The nanobody covered a surface of the Actinotignum urinale helix-turn-helix transcriptional regulator made up of its N-terminal strand, helical faces bearing a tryptophan and several charged or polar side chains, and a basic loop. No design described here was made or assayed, so all structures and effects on binding are predictions.

Target sequence: MTSPLTPEQHVAWALARTVRSRREDLHMSQDDLAFSAGINRSTIQCLENAVSDLKTRVPANPRLHTLFKLADALDLTIGELLKDVEEAYGGPHASIDIEIRRNK

Starting nanobody: EVQLLESGGGLVQPGGSLRLSCAASGRPISNLLVAWFRQAPGKERELVSEIFLDGLIYYADSVKGRFTISRDNSKNTLYLQMNSLKPEDTAVYYCNALDPGAPNPEYYWGQGTLVTVSS

Structure prediction before any mutation:
């Protein structure tokens, strides 16, 4: 039995995978990334688990400035960092479009 | 595809103990985020405990100190040791898993195992 993720959860997990995969490609530990980006290690842990807080399971929603710090530390443009995030979400009309498309 | 099967539920007196098991198949449990949820009659399903990717463990405040989540990777099985049980712990307990490496991840759920703590 399965249940779908919300759009917010899909976005959070897409970011989590991109950050983790790129960090590992660069042979960086979570501590290395935290230091390079100027972000707390605990924030990196939460991001890679796609949550804003381990207690609540609320999907990660980092601030724009945090995203730029991550991109810089991972040697990516913001567009490269967010490429799979955009695809995972399906754009601003995804929830409305799902009902409309299923009825067409 | 991940399949989850819970067992170990039953009737127990207050102050008693039970150990729930969740046998996973389809993927190694070591690669999954794994959790226990519970749903009491007339209430929404709530998170009880979770093991995160880096081994961090979360417990809901209502069970902290009484419940212990663990896993045995060689048996591909998740456990919940429940001690000092209270009537408030009466619920259907669900095993939950997520493959964080999947491009379109989904939550997998077991069918649940009933725990009844008689007052």
């Amino acid at each position: 039995m399965t249940s779908p993720l919300t759009p917010e959860q899909h976005v959070a997990w897409a970011l989590a995978r991109t950050v983790r995969s790129r960090r590992e490609d660069l042979h960086m530990s979570q501590d290395d990334l935290a230091f390079s980006a100027g972000i707390n290690r605990s924030t990196i842990q939460c991001l890679e688990n796609a949550v804003s807080d381990l207690k609540t399971r609320v999907p990660a929603n980092p601030r724009l400035h945090t995203l730029f710090k991550l991109a810089d530390a991972l040697d990516l443009t913001i567009g490269e960092l967010l490429k799979d995030v955009e695809e995972a979400y399906g754009g601003p009309h995804a929830s409305i479009d799902i009902e409309i498309r299923r009825n067409k | 595809e991940v399949q989850l099967l819970e067992s170990g539920g039953g009737l127990v007196q207050p102050g008693g103990s039970l150990r729930l098991s969740c046998a996973a198949s389809g993927r190694p449990i070591s690669n999954l985020l794994v959790a226990w949820f519970r749903q009491a009659p007339g209430k929404e399903r709530e998170l009880v405990s979770e093991i995160f990717l880096d081994g961090l463990i979360y417990y809901a405040d209502s069970v902290k100190g009484r419940f212990t989540i663990s896993r045995d990777n060689s048996k591909n099985t998740l456990y919940l040791q429940m001690n000092s049980l209270k009537p408030e712990d009466t619920a259907v307990y669900y095993c939950n898993a997520l493959d964080p490496g999947a491009p379109n991840p989904e939550y997998y759920w077991g069918q649940g195992t009933l725990v009844t703590v008689s007052s």

Numbering is sequential along each chain rather than by an antibody scheme, and residues belong to the nanobody unless assigned to the target. Initially, CDR3 and Trp109 lay along target Met1 to Leu5, Trp13 and Arg17, while CDR2 met target Gln45, Asn49, Leu54 and Lys55. Phe37, Glu50, Asn96 and Tyr107 surrounded target Arg57. Each candidate was built from the running best and compared with it.

The first candidate, leucine 33 to glutamate (CDR1) with asparagine 96 to lysine (CDR3), ranked lower. Glu33 still touched target Trp13 and added a salt bridge to target Arg57, but Lys96 replaced a hydrogen bond to that arginine with a nearby positive charge. Repulsion may have outweighed the new bridge.

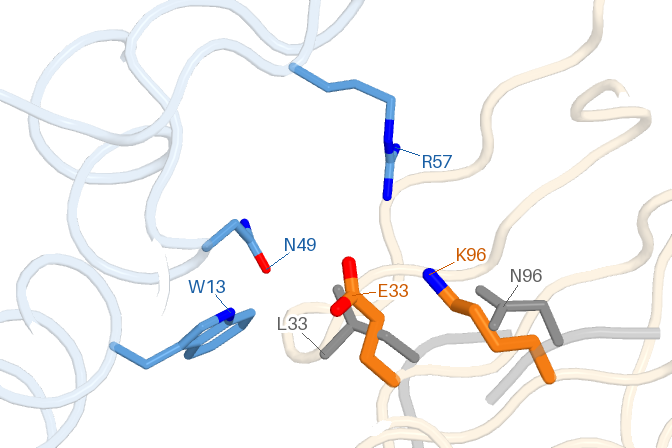
Leucine 33 to glutamate and asparagine 96 to lysine near target Trp13 and Arg57, with old side chains gray, new ones orange and target residues blue. Dashes in these pictures mark polar contacts in a single prediction; the description keeps to bonds found in a majority of the models.

Mutating leucine 53 to threonine and aspartate 54 to tyrosine in CDR2 was expected to reduce affinity. The Leu53 backbone had hydrogen-bonded to target Asn49, and Asp54 to target Gln45. The mutant could not be placed reliably, leaving the cause unresolved.

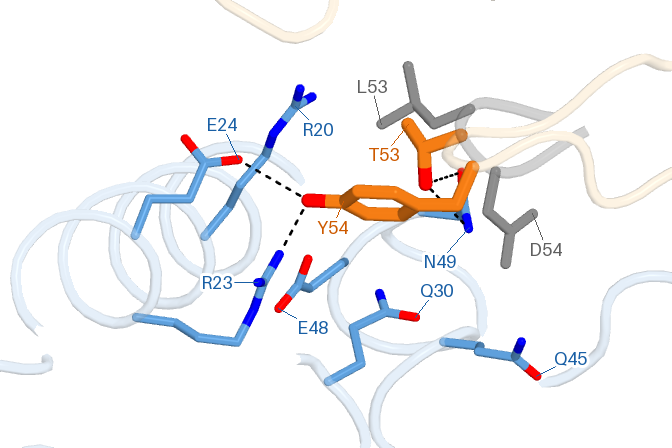
Leucine 53 to threonine and aspartate 54 to tyrosine near target Arg20, Gln45 and Asn49.

With leucine 33 to phenylalanine, alanine 35 to leucine and asparagine 96 to glutamate, predicted binding was much weaker. The original residues had respectively contacted target Trp13, grazed target Arg57 and hydrogen-bonded to it. Enlarging all three may have caused crowding, but no dependable model of the complex emerged.

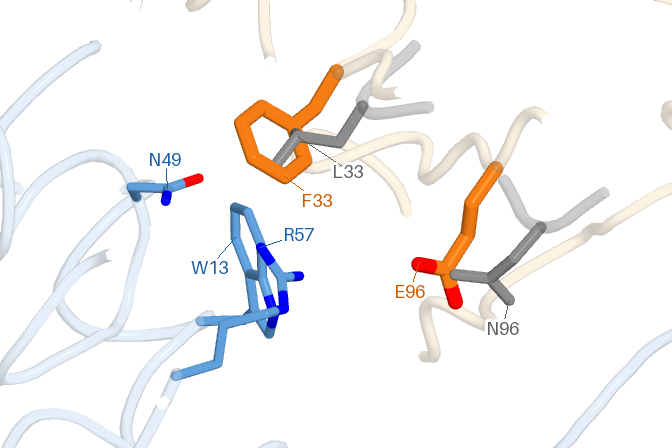
Leucine 33 to phenylalanine and asparagine 96 to glutamate near target Trp13 and Arg57.

Aspartate 54 to glutamate alone was predicted to boost binding. The hydrogen bond to target Gln45 gave way to a salt bridge with target Arg20, and Leu53 settled against target Asn49. The extra methylene probably let the carboxylate reach the arginine. This candidate became the running best.

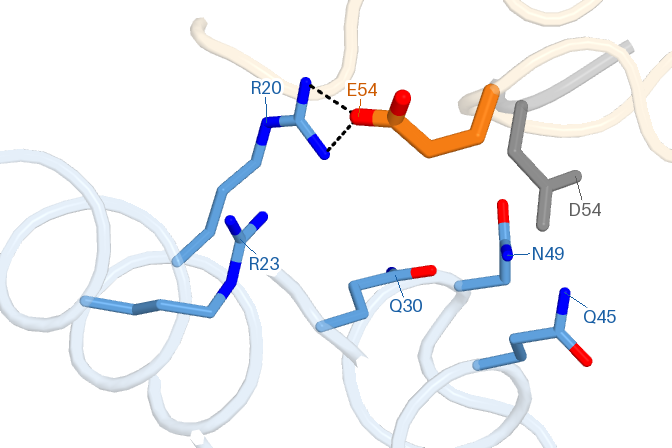
Aspartate 54 to glutamate near target Arg20 and Gln45.

Glutamate 54 to isoleucine, paired with proline 103 to leucine in CDR3, was predicted to be damaging. Leu103 retained the backbone hydrogen bond to target Arg17, whereas Ile54 rested on target Gln30 and could not pair with target Arg20. The missing salt bridge was a likely cause, although Asn96 and Tyr107 also released target Arg57.

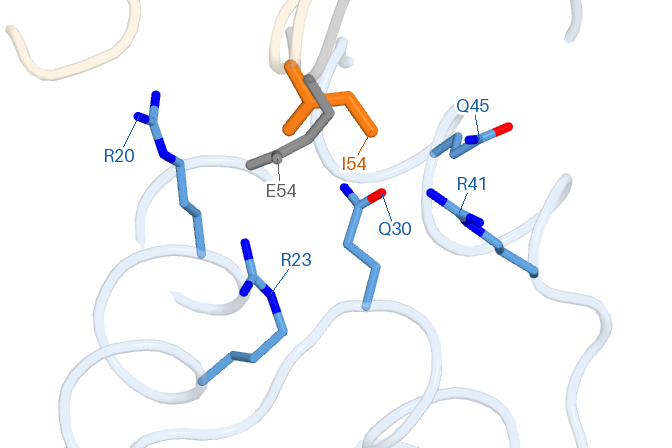
Glutamate 54 to isoleucine near target Arg20 and Gln30.

A candidate combining phenylalanine 52 to glutamate with tyrosine 107 to alanine ranked far lower. Phe52 had covered target Asn49 and Leu54, and the Tyr107 ring had lain against target Leu5 and Arg57. The new binding arrangement was uncertain, but removing both rings plausibly cost substantial packing.

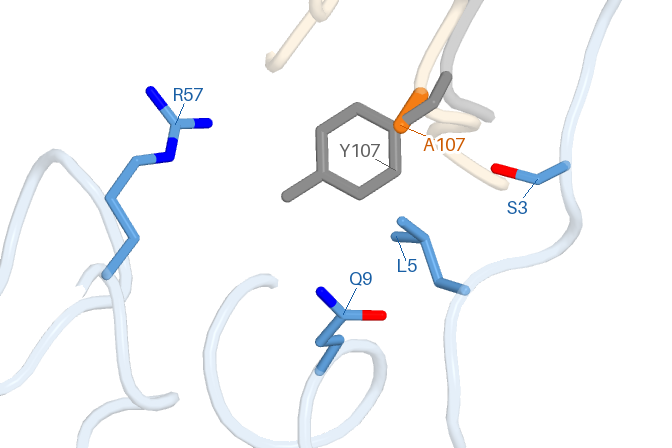
Tyrosine 107 to alanine near target Ser3, Leu5 and Arg57.

Together, glutamate 50 to aspartate, phenylalanine 52 to tyrosine and tyrosine 107 to threonine were predicted to diminish binding. Asp50 preserved the salt bridge to target Arg57, and Tyr52 added hydrogen bonds to that residue and the target Leu54 backbone. Thr107 bonded to target Ser3 but no longer reached target Leu5 or Arg57, which Phe37 and Asn96 also released. The added polar contacts apparently could not compensate.

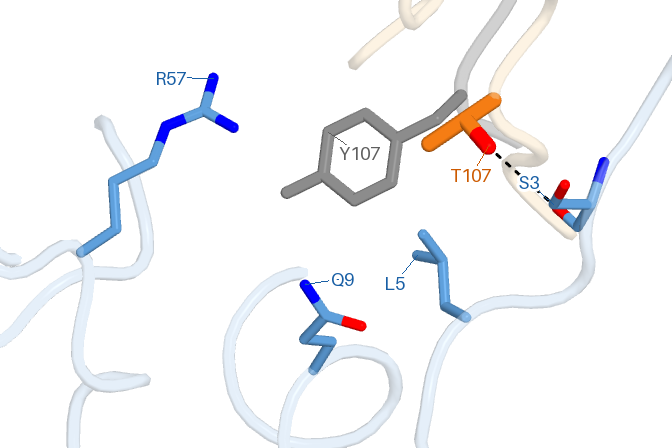
Tyrosine 107 to threonine near target Ser3, Leu5 and Arg57.

Glycine 101 to arginine in CDR3 was predicted to be tolerated, with little change in rank. Glycine had only brushed target Arg17. Arginine formed a salt bridge with target Glu24 but also approached target Arg20, so attraction and repulsion may have cancelled. The mutation was not kept.

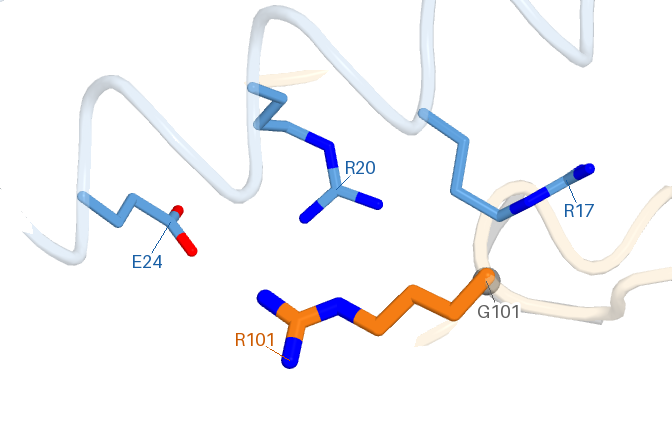
Glycine 101 to arginine near target Arg17, Arg20 and Glu24.

Predicted binding weakened with leucine 53 to aspartate and leucine 56 to valine. Asp53 exchanged packing on target Arg20 and Asn49 for a salt bridge to the arginine, but sat close to the similarly charged target Glu48. The shorter Val56 scarcely reached target Gln45 and Leu54, against which leucine had rested. Either change could have contributed.

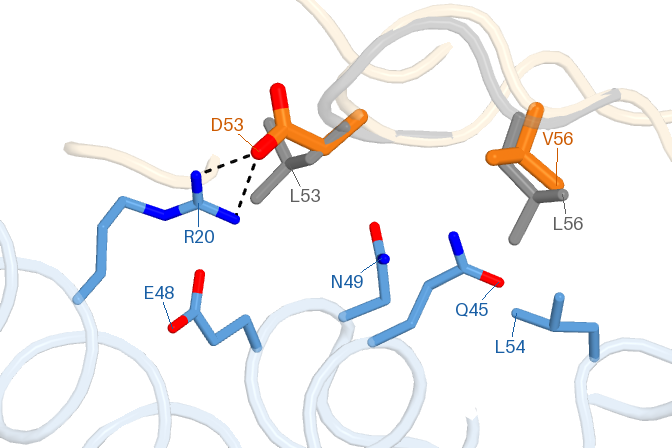
Leucine 53 to aspartate and leucine 56 to valine near target Arg20, Gln45, Glu48 and Leu54.

The CDR3 mutations asparagine 96 to tyrosine, alanine 102 to aspartate and tyrosine 108 to asparagine ranked lower as a set. Positions 96 and 102 kept their hydrogen bonds to target Arg57 and Arg17, respectively. However, Asn108 largely gave up the packing on target Thr2, and Phe37 and Tyr107 left target Arg57, suggesting a looser fit.

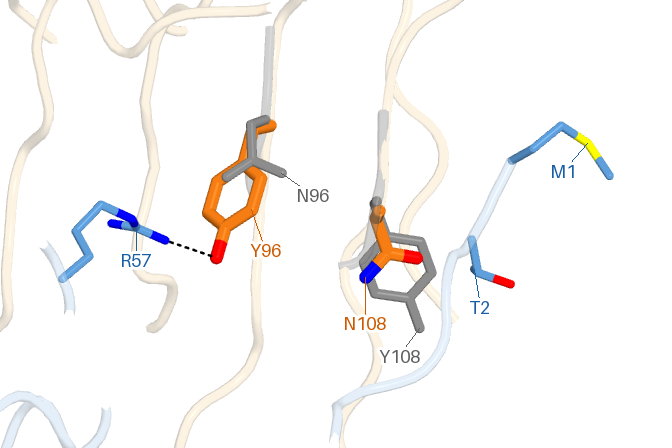
Asparagine 96 to tyrosine and tyrosine 108 to asparagine near target Met1, Thr2 and Arg57.

Leucine 33 to alanine with tyrosine 107 to leucine left predicted binding about the same. Ala33 lost target Trp13, while Leu107 held target Ser3 and Leu5 but not Arg57. New contacts, from Leu47 to target Arg57 and Glu54 to target Gln30, may have offset the losses. Neither original side chain appeared indispensable, but the running best was unchanged.

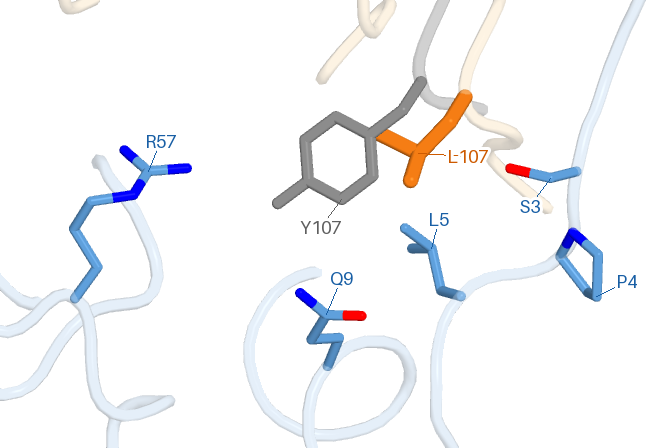
Tyrosine 107 to leucine near target Ser3, Leu5 and Arg57.

Combining leucine 98 to tyrosine with tyrosine 107 to leucine was expected to reduce affinity. Tyr98 touched target Leu5 as well as Trp13, but Leu107 again missed target Arg57, and Ala102 lost its backbone bond to target Arg17. Since Leu107 had just been tolerated in another pairing, the bulkier Tyr98 was the likelier, though unproven, cause.

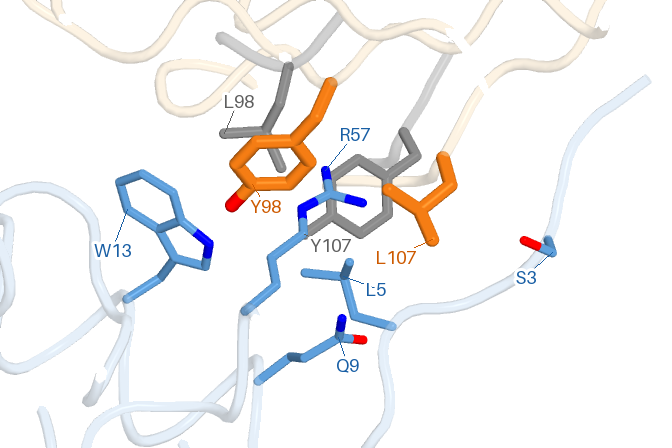
Leucine 98 to tyrosine and tyrosine 107 to leucine near target Leu5, Trp13 and Arg57.

Proline 28 to threonine in CDR1 and asparagine 104 to tyrosine in CDR3 were jointly predicted to be advantageous. Neither original residue had consistently touched the target, nor did Thr28. Tyr104 reached target His10, and this ring contact may have extended the interface. Both mutations were carried forward.

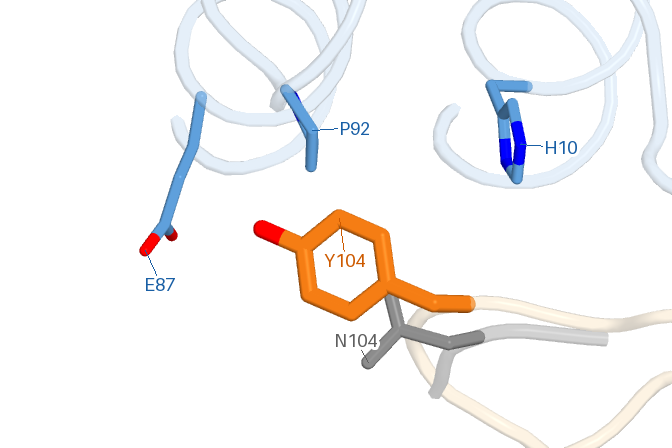
Asparagine 104 to tyrosine near target His10.

Leucine 33 to asparagine with glycine 101 to arginine was expected to enhance affinity. Position 33 moved from packing on target Trp13 to hydrogen bonding with target Asn49, and Arg101 paired with target Glu24. The nanobody shifted, taking Leu53 off target Asn49 and bringing Tyr58 onto target Leu54. Arg101 alone had been neutral earlier, which pointed to Asn33 or the combination. Both entered the running best.

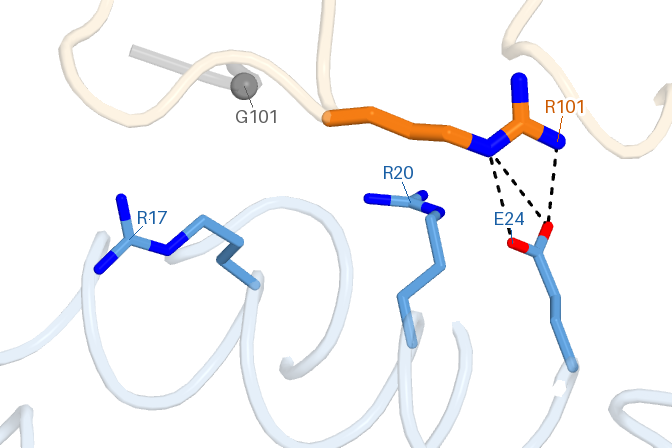
Glycine 101 to arginine near target Arg20 and Glu24.

Mutating phenylalanine 52 to leucine, leucine 53 to isoleucine and leucine 56 to phenylalanine was predicted to be severely damaging. The three positions still touched target Asn49, Arg20 and Gln45, respectively, but both Leu52 and Phe56 lost target Leu54. Uncovering this hydrophobic loop residue probably accounted for much of the decline.

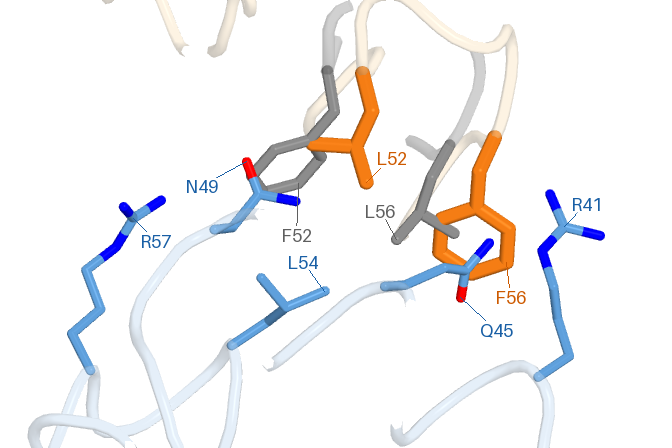
Phenylalanine 52 to leucine and leucine 56 to phenylalanine near target Gln45, Asn49 and Leu54.

Predicted binding was stronger with glycine 55 to aspartate, leucine 98 to isoleucine and alanine 102 to glutamate. Position 55 stayed clear of the target, Ile98 remained on target Trp13, and Glu102 lost a backbone bond to that tryptophan while only skimming target Arg17. These contacts did not explain the gain. It may have come from an accompanying shift that returned Phe37 and Asn96 to target Arg57 and Pro100 to target Trp13. All three mutations were retained.

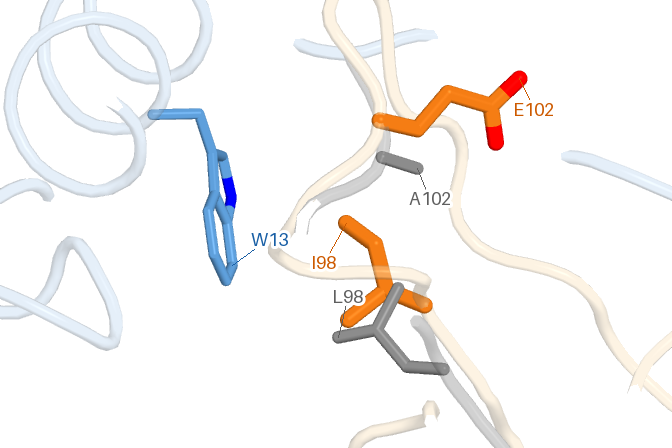
Leucine 98 to isoleucine and alanine 102 to glutamate near target Trp13.

Proline 103 to glutamate was predicted to be neutral and was not adopted. A backbone hydrogen bond to target Arg17 was replaced by packing against it. No salt bridge formed despite the opposite charges, which may explain the lack of benefit.

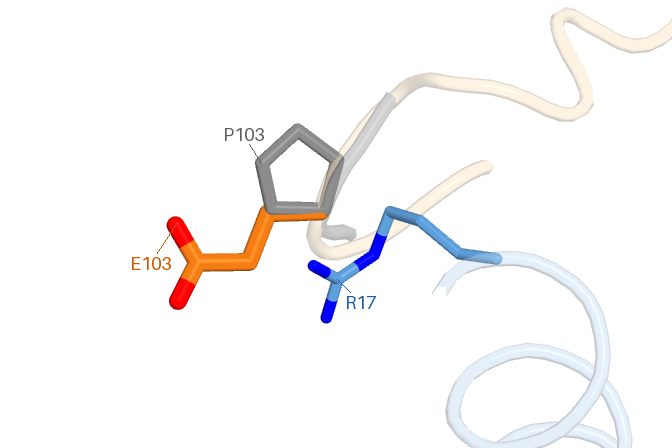
Proline 103 to glutamate near target Arg17.

Leucine 56 to phenylalanine with tyrosine 107 to phenylalanine was expected to reduce affinity sharply. Phe56 again kept target Gln45 but missed target Leu54. Phe107 held target Ser3 and Leu5, yet both it and Asn96 lost target Arg57. This second steep fall with Phe56 suggested that the ring fitted poorly, although it was never tried alone.

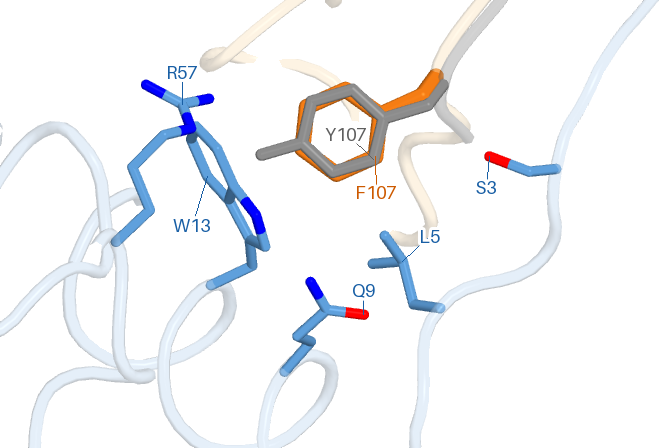
Tyrosine 107 to phenylalanine near target Ser3, Leu5 and Arg57.

Asparagine 33 to leucine together with tyrosine 58 to arginine ranked far lower. Leu33 returned to target Trp13, abandoning the hydrogen bond to target Asn49. Arg58 bonded to the backbone of target Leu54 and Lys55 but no longer packed on the leucine, and Glu54 lost a salt bridge to target Arg23. Adding positive charge beside a basic loop may have compounded these losses.

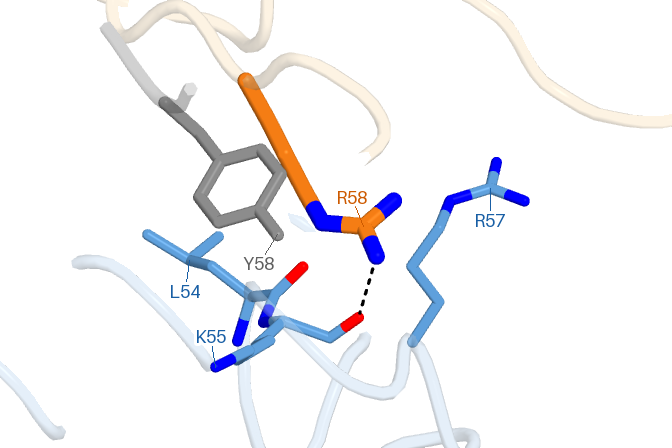
Tyrosine 58 to arginine near target Leu54, Lys55 and Arg57.

The best design overall carried Thr28, Asn33, Glu54, Asp55, Ile98, Arg101, Glu102 and Tyr104. It ranked far higher than the starting nanobody, and its interface was predicted with confidence.

Final nanobody: EVQLLESGGGLVQPGGSLRLSCAASGRTISNLNVAWFRQAPGKERELVSEIFLEDLIYYADSVKGRFTISRDNSKNTLYLQMNSLKPEDTAVYYCNAIDPREPYPEYYWGQGTLVTVSS

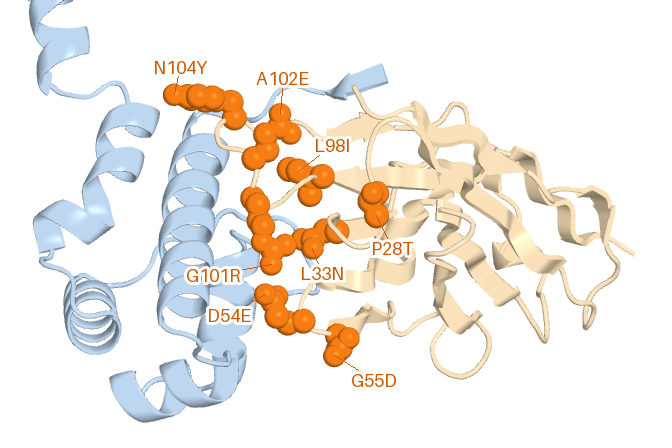
The final complex, with the target pale blue, the nanobody pale orange and side chains that differ from the start as orange spheres.

For this target, the predictions favored an acidic side chain long enough to reach target Arg20 and Arg23, as Glu54 did in the only single mutation that improved the ranking. They favored covering target Leu54 with aromatic Phe52 and Tyr58 and aliphatic Leu56, and surrounding target Arg57 with acidic Glu50, neutral polar Asn96 and the rings of Phe37 and Tyr107. Target Trp13 suited compact nonpolar partners such as Ile98 and Pro100, while Tyr107 and Trp109 paired backbone to backbone with the target's N-terminal strand. Polar Asn33 at target Asn49 and basic Arg101 at target Glu24 were favored in combination.

Although mostly seen alongside other mutations, the features to avoid were phenylalanine at position 56, loss of the ring at 52 or 58, a small residue at 107, a hydrophobic residue at 54 and positive charge beside target Arg57. An added salt bridge was not enough to improve predicted binding when it brought a like charge close or came at the cost of packing.